Editing a nanobody against a Rieske domain-containing protein

The target, a Rieske domain-containing protein from Cytophagales: MMRKSLFFMLLLGACSSDLSDEAIAPASFPDEVINLNLPAYNDLRTKGWMYINNIGVRGVILYHVPNTQEYYAFERNCTFQPYEACSTVEVHSSGLFMIDPCCSSQFDFSGNPMSAPAVTPLRRYDIGKAGDNTIIITDNIF

The starting nanobody: DVQLVESGGGLVQPGGSLRLSCAASESNFSRYSIAWYRQGPGEQRELVAVILNTGGTDYADSVKGRFTISRDNAKNMVYLLMSNLRPEDTAVYYCNRIRYRPWGQGTQVTVSS

This is the structural model for those sequences.
Amino acid sequence: MMRKSLFFMLLLGACSSDLSDEAIAPASFPDEVINLNLPAYNDLRTKGWMYINNIGVRGVILYHVPNTQEYYAFERNCTFQPYEACSTVEVHSSGLFMIDPCCSSQFDFSGNPMSAPAVTPLRRYDIGKAGDNTIIITDNIF
Amino acid sequence: DVQLVESGGGLVQPGGSLRLSCAASESNFSRYSIAWYRQGPGEQRELVAVILNTGGTDYADSVKGRFTISRDNAKNMVYLLMSNLRPEDTAVYYCNRIRYRPWGQGTQVTVSS
């Protein structure tokens, strides 16, 4: 009796208002200009990633693709239950993947889910370049 | 979504000057970094100049010292002042928001004696 009730409670949790069917809220922000030579961006050179928390829905993870001149800007709002207050992706302490501690979904540095419950890639914002040392994070979705 | 319209092209002699204009139809223009590109006959489109929403500028090596990009946010305008023009500057010139896919019709610049 009790074990059947626990299974039903788990099923009821899976039937929440279908927040998984709604897109992450639109973000509108001015172009975010990043001068890679400034000390504010040293972490990007040394760690390969950093947070840019003044743009996007819940902030952005800026990632340097190793051994390239390419950068990715990931929206930190997790794609699983995006309206939950805790649904915010971070870089795991290992530095090897991104994780939403709220739901335990993991994402690789292409933004693709590596584990359930998320099944949708993280939103990526398109990045422009100006000269050798400047990138521009736009609100255009890649 | 901002629509940008290029104008000011024409025929000019080598060593001459020309000012291209990039007009936006929307009031959010100041939020965007704008670039001028050009495409010569049989060539790929190349970046010529960029002006950041923060005011910084950068230029392709081939035009440094000859071209000047500027913006007037009150008028929703970006300009490309081209000086000391050369035959190799002959191209269709386009302005666009950085990383924006729809291209305008462009404006033809022809440098010929």

Numbering runs sequentially along each chain, without an antibody scheme. Every structure and binding outcome here is computed, and none is measured.

The target's site combines strand residues, including hydrophobic V33, A130 and I136, with loops bearing acidic D31, D126 and D139. The binder's CDR1 lies along target residues 28 to 31, CDR2 covers the hydrophobic patch, and CDR3 reaches the acids. Each round edits the incumbent, the best design so far.

Does R97→Y make the binder stick better? Prediction: no, it makes binding far worse. In CDR3, R97 forms salt bridges with the target's D31 and D139, whereas the variant has no reliable pose. A rigid aromatic ring may suit this acidic spot less than a long, flexible side chain.

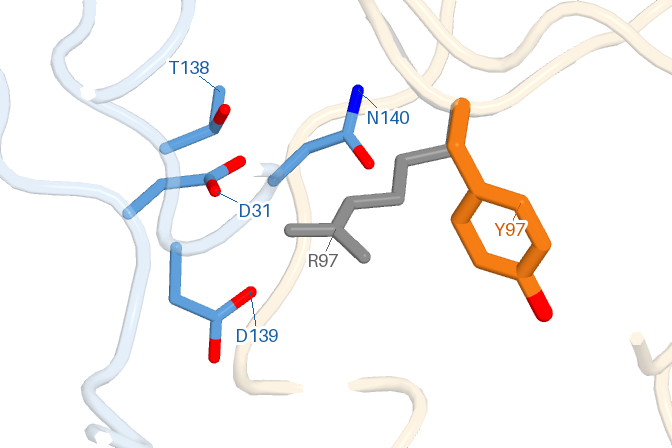
R97→Y laid onto the earlier pose near target D31 and D139, with the old side chain gray, the new one orange and target residues blue. Each close-up shows one of several predicted models, with close polar atoms joined by dashes; the discussion ignores those that don't recur across predictions.

Does Y32→E/N53→D/D58→P help, hurt or do neither? Prediction: it hurts badly. The binder's Y32 grazes target D31, while N53 and D58 hydrogen-bond to the backbones of target D31 and G131. The variant finds no dependable placement. New acids near D31 could be repelled, and proline could distort CDR2, but the effects cannot be separated.

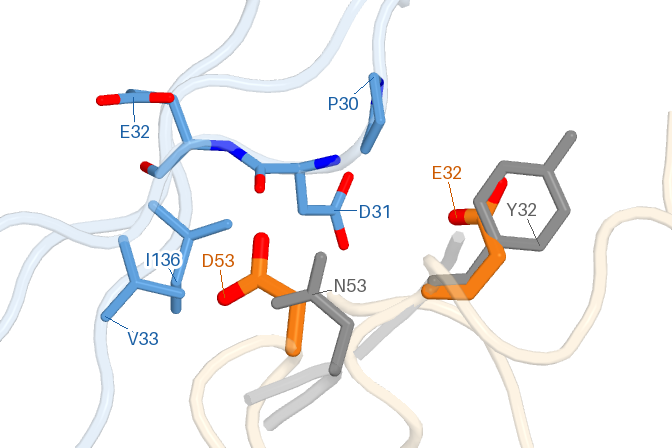
N53→D and Y32→E laid onto the earlier pose near target P30, D31 and V33.

How does R99→H rate as a modification? Prediction: harmful, most likely. R99, in CDR3, lies against target D126, I127 and G128, pairing with the acid and hydrogen-bonding to the backbone of I127. With histidine the pose is uncertain, perhaps because a ring fits poorly along this stretch.

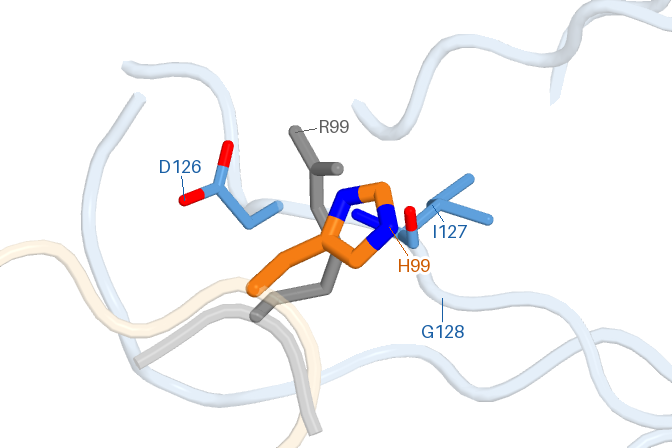
R99→H beside target D126, I127 and G128.

What is the binding outcome of T54→A? Prediction: greatly impaired binding. T54, in CDR2, rests on the target's V33, and the alanine variant cannot be placed with confidence. Trimming threonine may uncover part of the hydrophobic patch, although one contact hardly explains so large a drop.

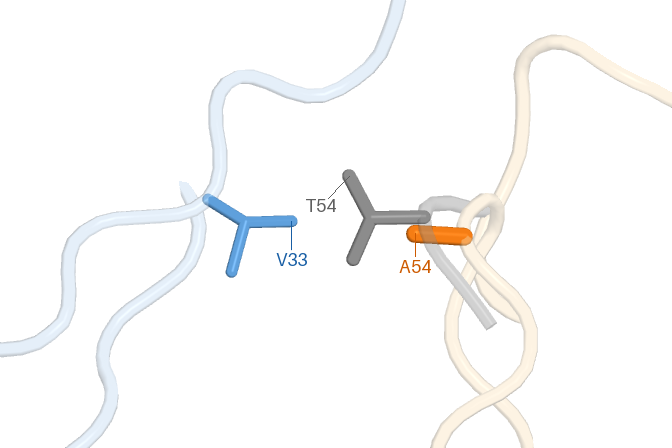
T54→A beside target V33.

What should we expect of Y32→R relative to the incumbent? Prediction: likely improved. Where tyrosine only brushes target D31, arginine reaches from CDR1 to form a salt bridge with target D139 and a hydrogen bond to the backbone of target F29. The binder's R97 loses its bridge to D31, but another positive charge among these acids apparently outweighs that. The edit carries forward.

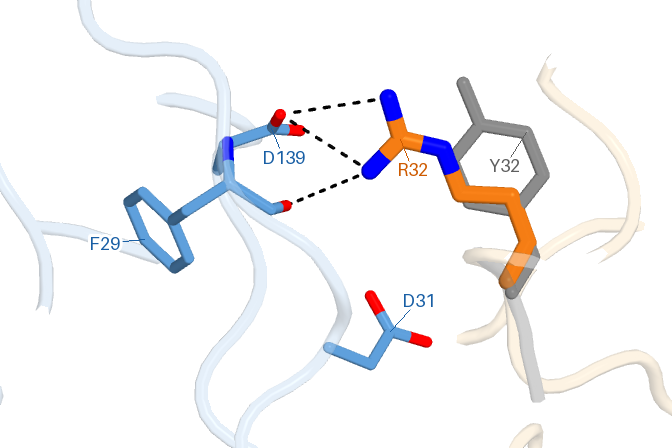
Y32→R among target F29, D31 and D139.

Is the L52→F variant a stronger binder? Prediction: no, it is weaker. L52, in CDR2, sits on target V33 and I136, and phenylalanine adds A130 and T134. Yet the binder's T54 leaves V33, D58 loses its hydrogen bond to G131, and R99 loses its backbone bond to N140. The larger ring seems to gain contacts by displacing its neighbours.

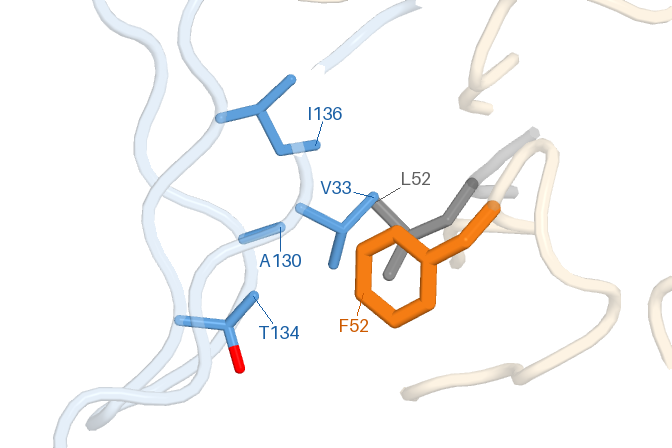
L52→F against target V33, A130, T134 and I136.

Does N53→Y tighten the binder's hold? Prediction: no, binding is much worse. The small amide of N53 hydrogen-bonds to the backbone of target D31, and with tyrosine no convincing pose emerges. A bulky ring probably cannot reproduce that close approach.

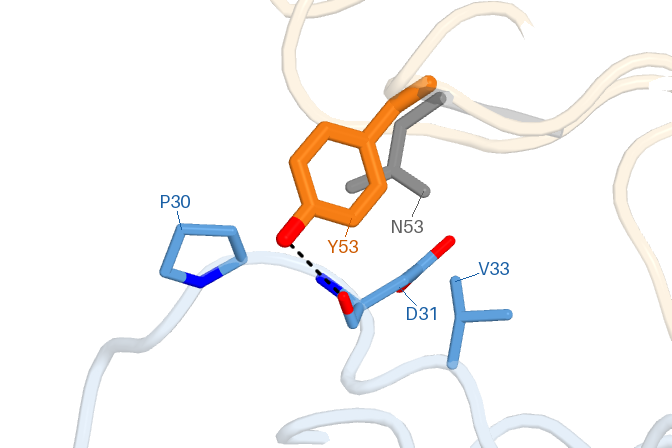
N53→Y near target P30, D31 and V33.

Is R97→H helpful, hurtful or neutral? Prediction: it hurts severely. The incumbent's R97 still pairs with target D139, while the variant's placement is unresolved. Histidine is shorter and stiffer, and may not reach into the same space.

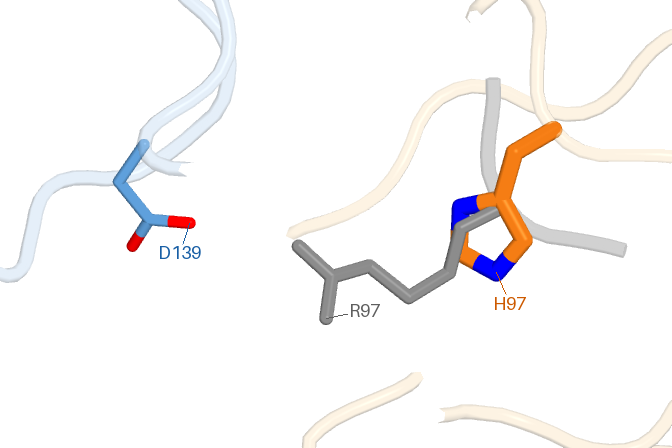
R97→H near target D139.

How would you rate R97→N? Prediction: very harmful, most likely. Again arginine's bridge to target D139 gives way to an unreliable pose. Asparagine has no ring, so bulk alone cannot explain the losses here, and short reach may contribute.

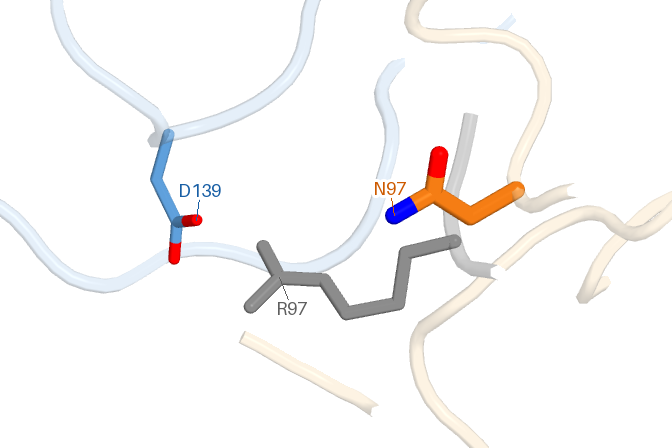
R97→N near target D139.

How does binding fare with F29→L/R99→K/Y100→F? Prediction: improved binding. Binder position 29 makes no lasting target contact either way, and position 100 still just grazes target N140. K99 stays against target D126, I127 and G128 and keeps the backbone bond to N140, but lacks arginine's salt bridge and its hydrogen bond to I127. These contacts do not explain the gain, and no single edit can claim it. All three carry forward.

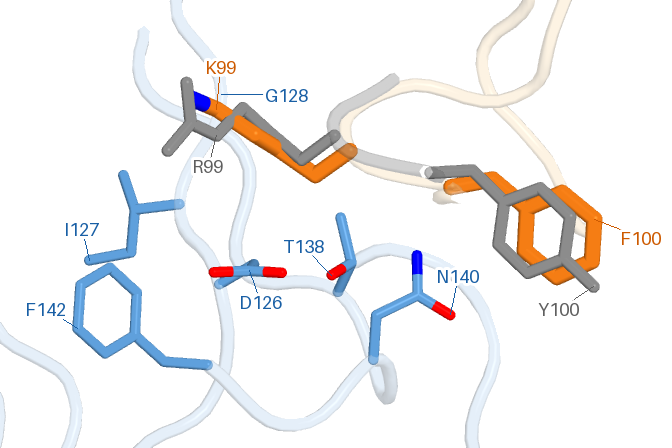
R99→K and Y100→F near target D126, I127, G128 and N140.

Where does D58→F stand against the incumbent? Prediction: likely improved. D58, in CDR2, touches target A130 and hydrogen-bonds to the backbone of G131. Phenylalanine gives up that bond and lies across A130, G131 and T134. Such small residues leave an open surface, which plausibly suits a flat nonpolar ring better than a charge. F58 joins the incumbent.

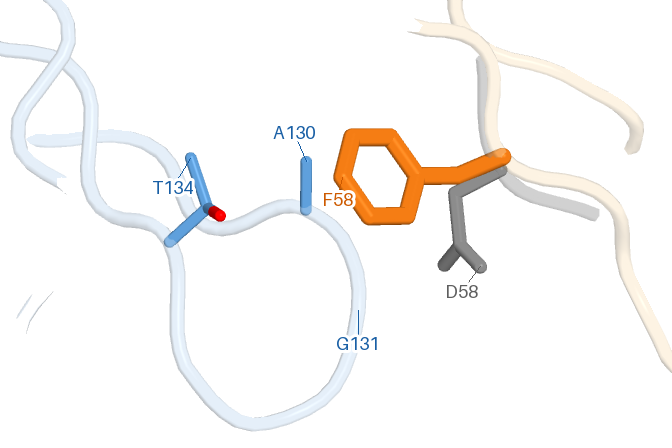
D58→F against target A130, G131 and T134.

Does the R97→Q variant bind more strongly? Prediction: no, it binds about as well. Glutamine loses the salt bridge to target D139 and makes no persistent contact, so that bridge looks dispensable in this design. Its flexible chain may fit where tyrosine, histidine and asparagine do not, or the edits adopted since those rounds may make the position more forgiving. The incumbent keeps R97.

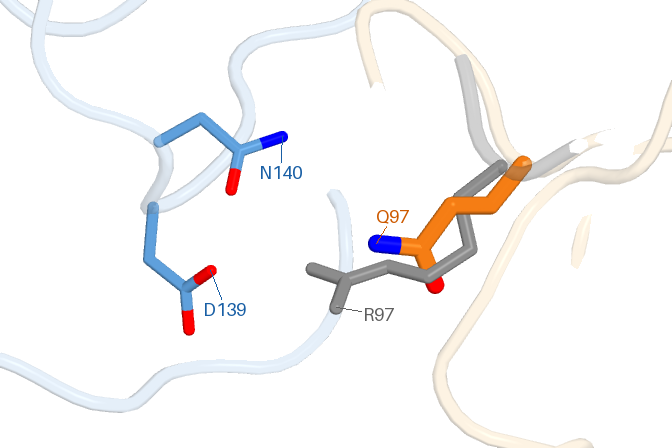
R97→Q near target D139 and N140.

Does R32→Y/S33→L/F58→Y improve the binder's grip? Prediction: no, it makes binding far worse. In the incumbent, R32 bridges target D31 and D139 and bonds to the backbone of target F29, S33 hydrogen-bonds to D31, and F58 covers A130, G131 and T134. The variant has no trustworthy pose. Undoing the arginine probably costs something, and leucine may crowd D31, but the blame cannot be divided.

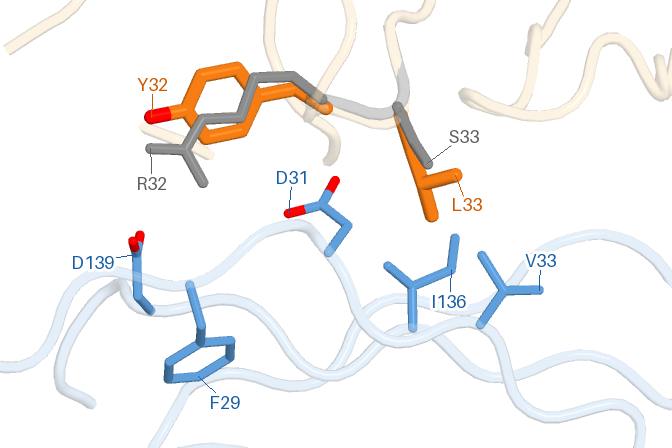
S33→L and R32→Y laid onto the earlier pose near target F29, D31 and D139.

Does K99→A help, hurt or leave things level? Prediction: it helps. Alanine still touches target D126 and I127, giving up lysine's contact with G128 and the backbone bond to N140. Meanwhile the binder's F100 settles against N140. A small side chain may let CDR3 seat itself better, and A99 is kept.

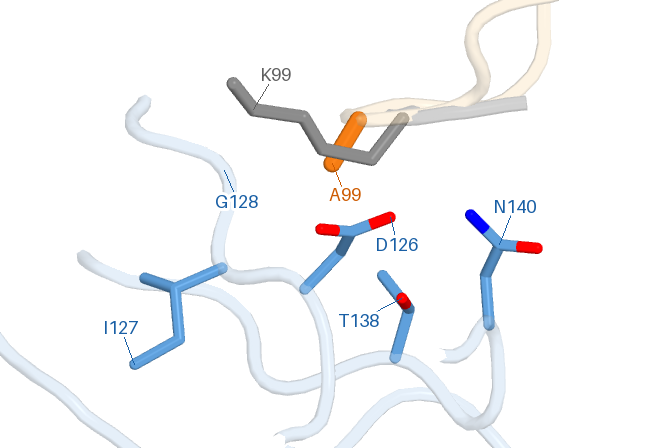
K99→A near target D126, I127, G128 and N140.

What is your verdict on A99→I? Prediction: harmful, most likely. Isoleucine touches target D126 and N140 instead of D126 and I127, and the binder's R101 loses its salt bridge with D126. Branched bulk, like the histidine ring earlier, may be harder to accommodate than a methyl group or a flexible chain.

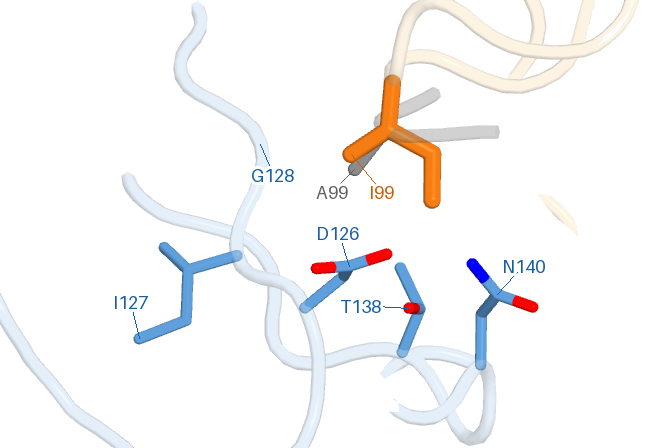
A99→I near target D126, I127 and N140.

The best design overall carries F29→L/Y32→R/D58→F/R99→A/Y100→F. It is predicted to bind far better than the start, with a confidently modelled interface.

Its sequence: DVQLVESGGGLVQPGGSLRLSCAASESNLSRRSIAWYRQGPGEQRELVAVILNTGGTFYADSVKGRFTISRDNAKNMVYLLMSNLRPEDTAVYYCNRIAFRPWGQGTQVTVSS

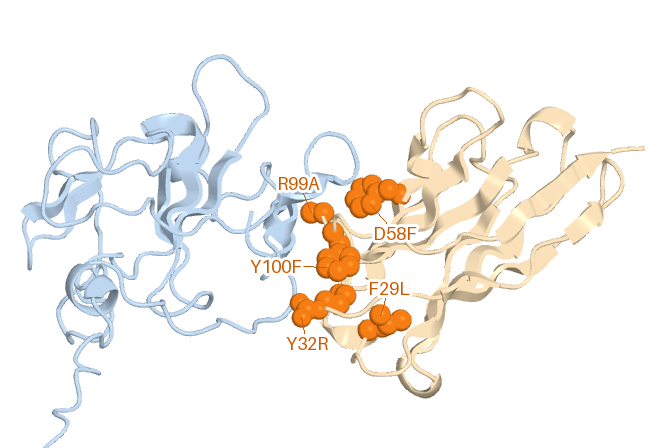
The final complex, with the target pale blue, the binder pale orange and the side chains that differ from the start as orange spheres.

So what does this target want? In CDR1, the predictions favor arginine at 32, between target D31 and D139. It is flanked by R31, which lies along target S28 to P30, and S33, and both flanking residues hydrogen-bond to target D31 through their backbones.

In CDR2, they favor closely fitted cover for the hydrophobic patch: V50 on target A130, L52 on V33 and I136, T54 on V33, and phenylalanine at 58 over A130 and G131. The small amide of N53 holds the backbone of target D31.

In CDR3, they favor arginine at 97, with glutamine tolerated in the one design tested, and alanine at 99. Around these, I98 meets target G128 and I136, F100 meets N140, and R101 pairs with D126 while touching I141 and F142.

The predictions argue against aromatic rings at binder positions 52 and 53, alanine at 54, tyrosine, histidine or asparagine at 97, and histidine or isoleucine at 99. They favor a side chain that leaves its neighbours well seated over one that merely adds contacts of its own.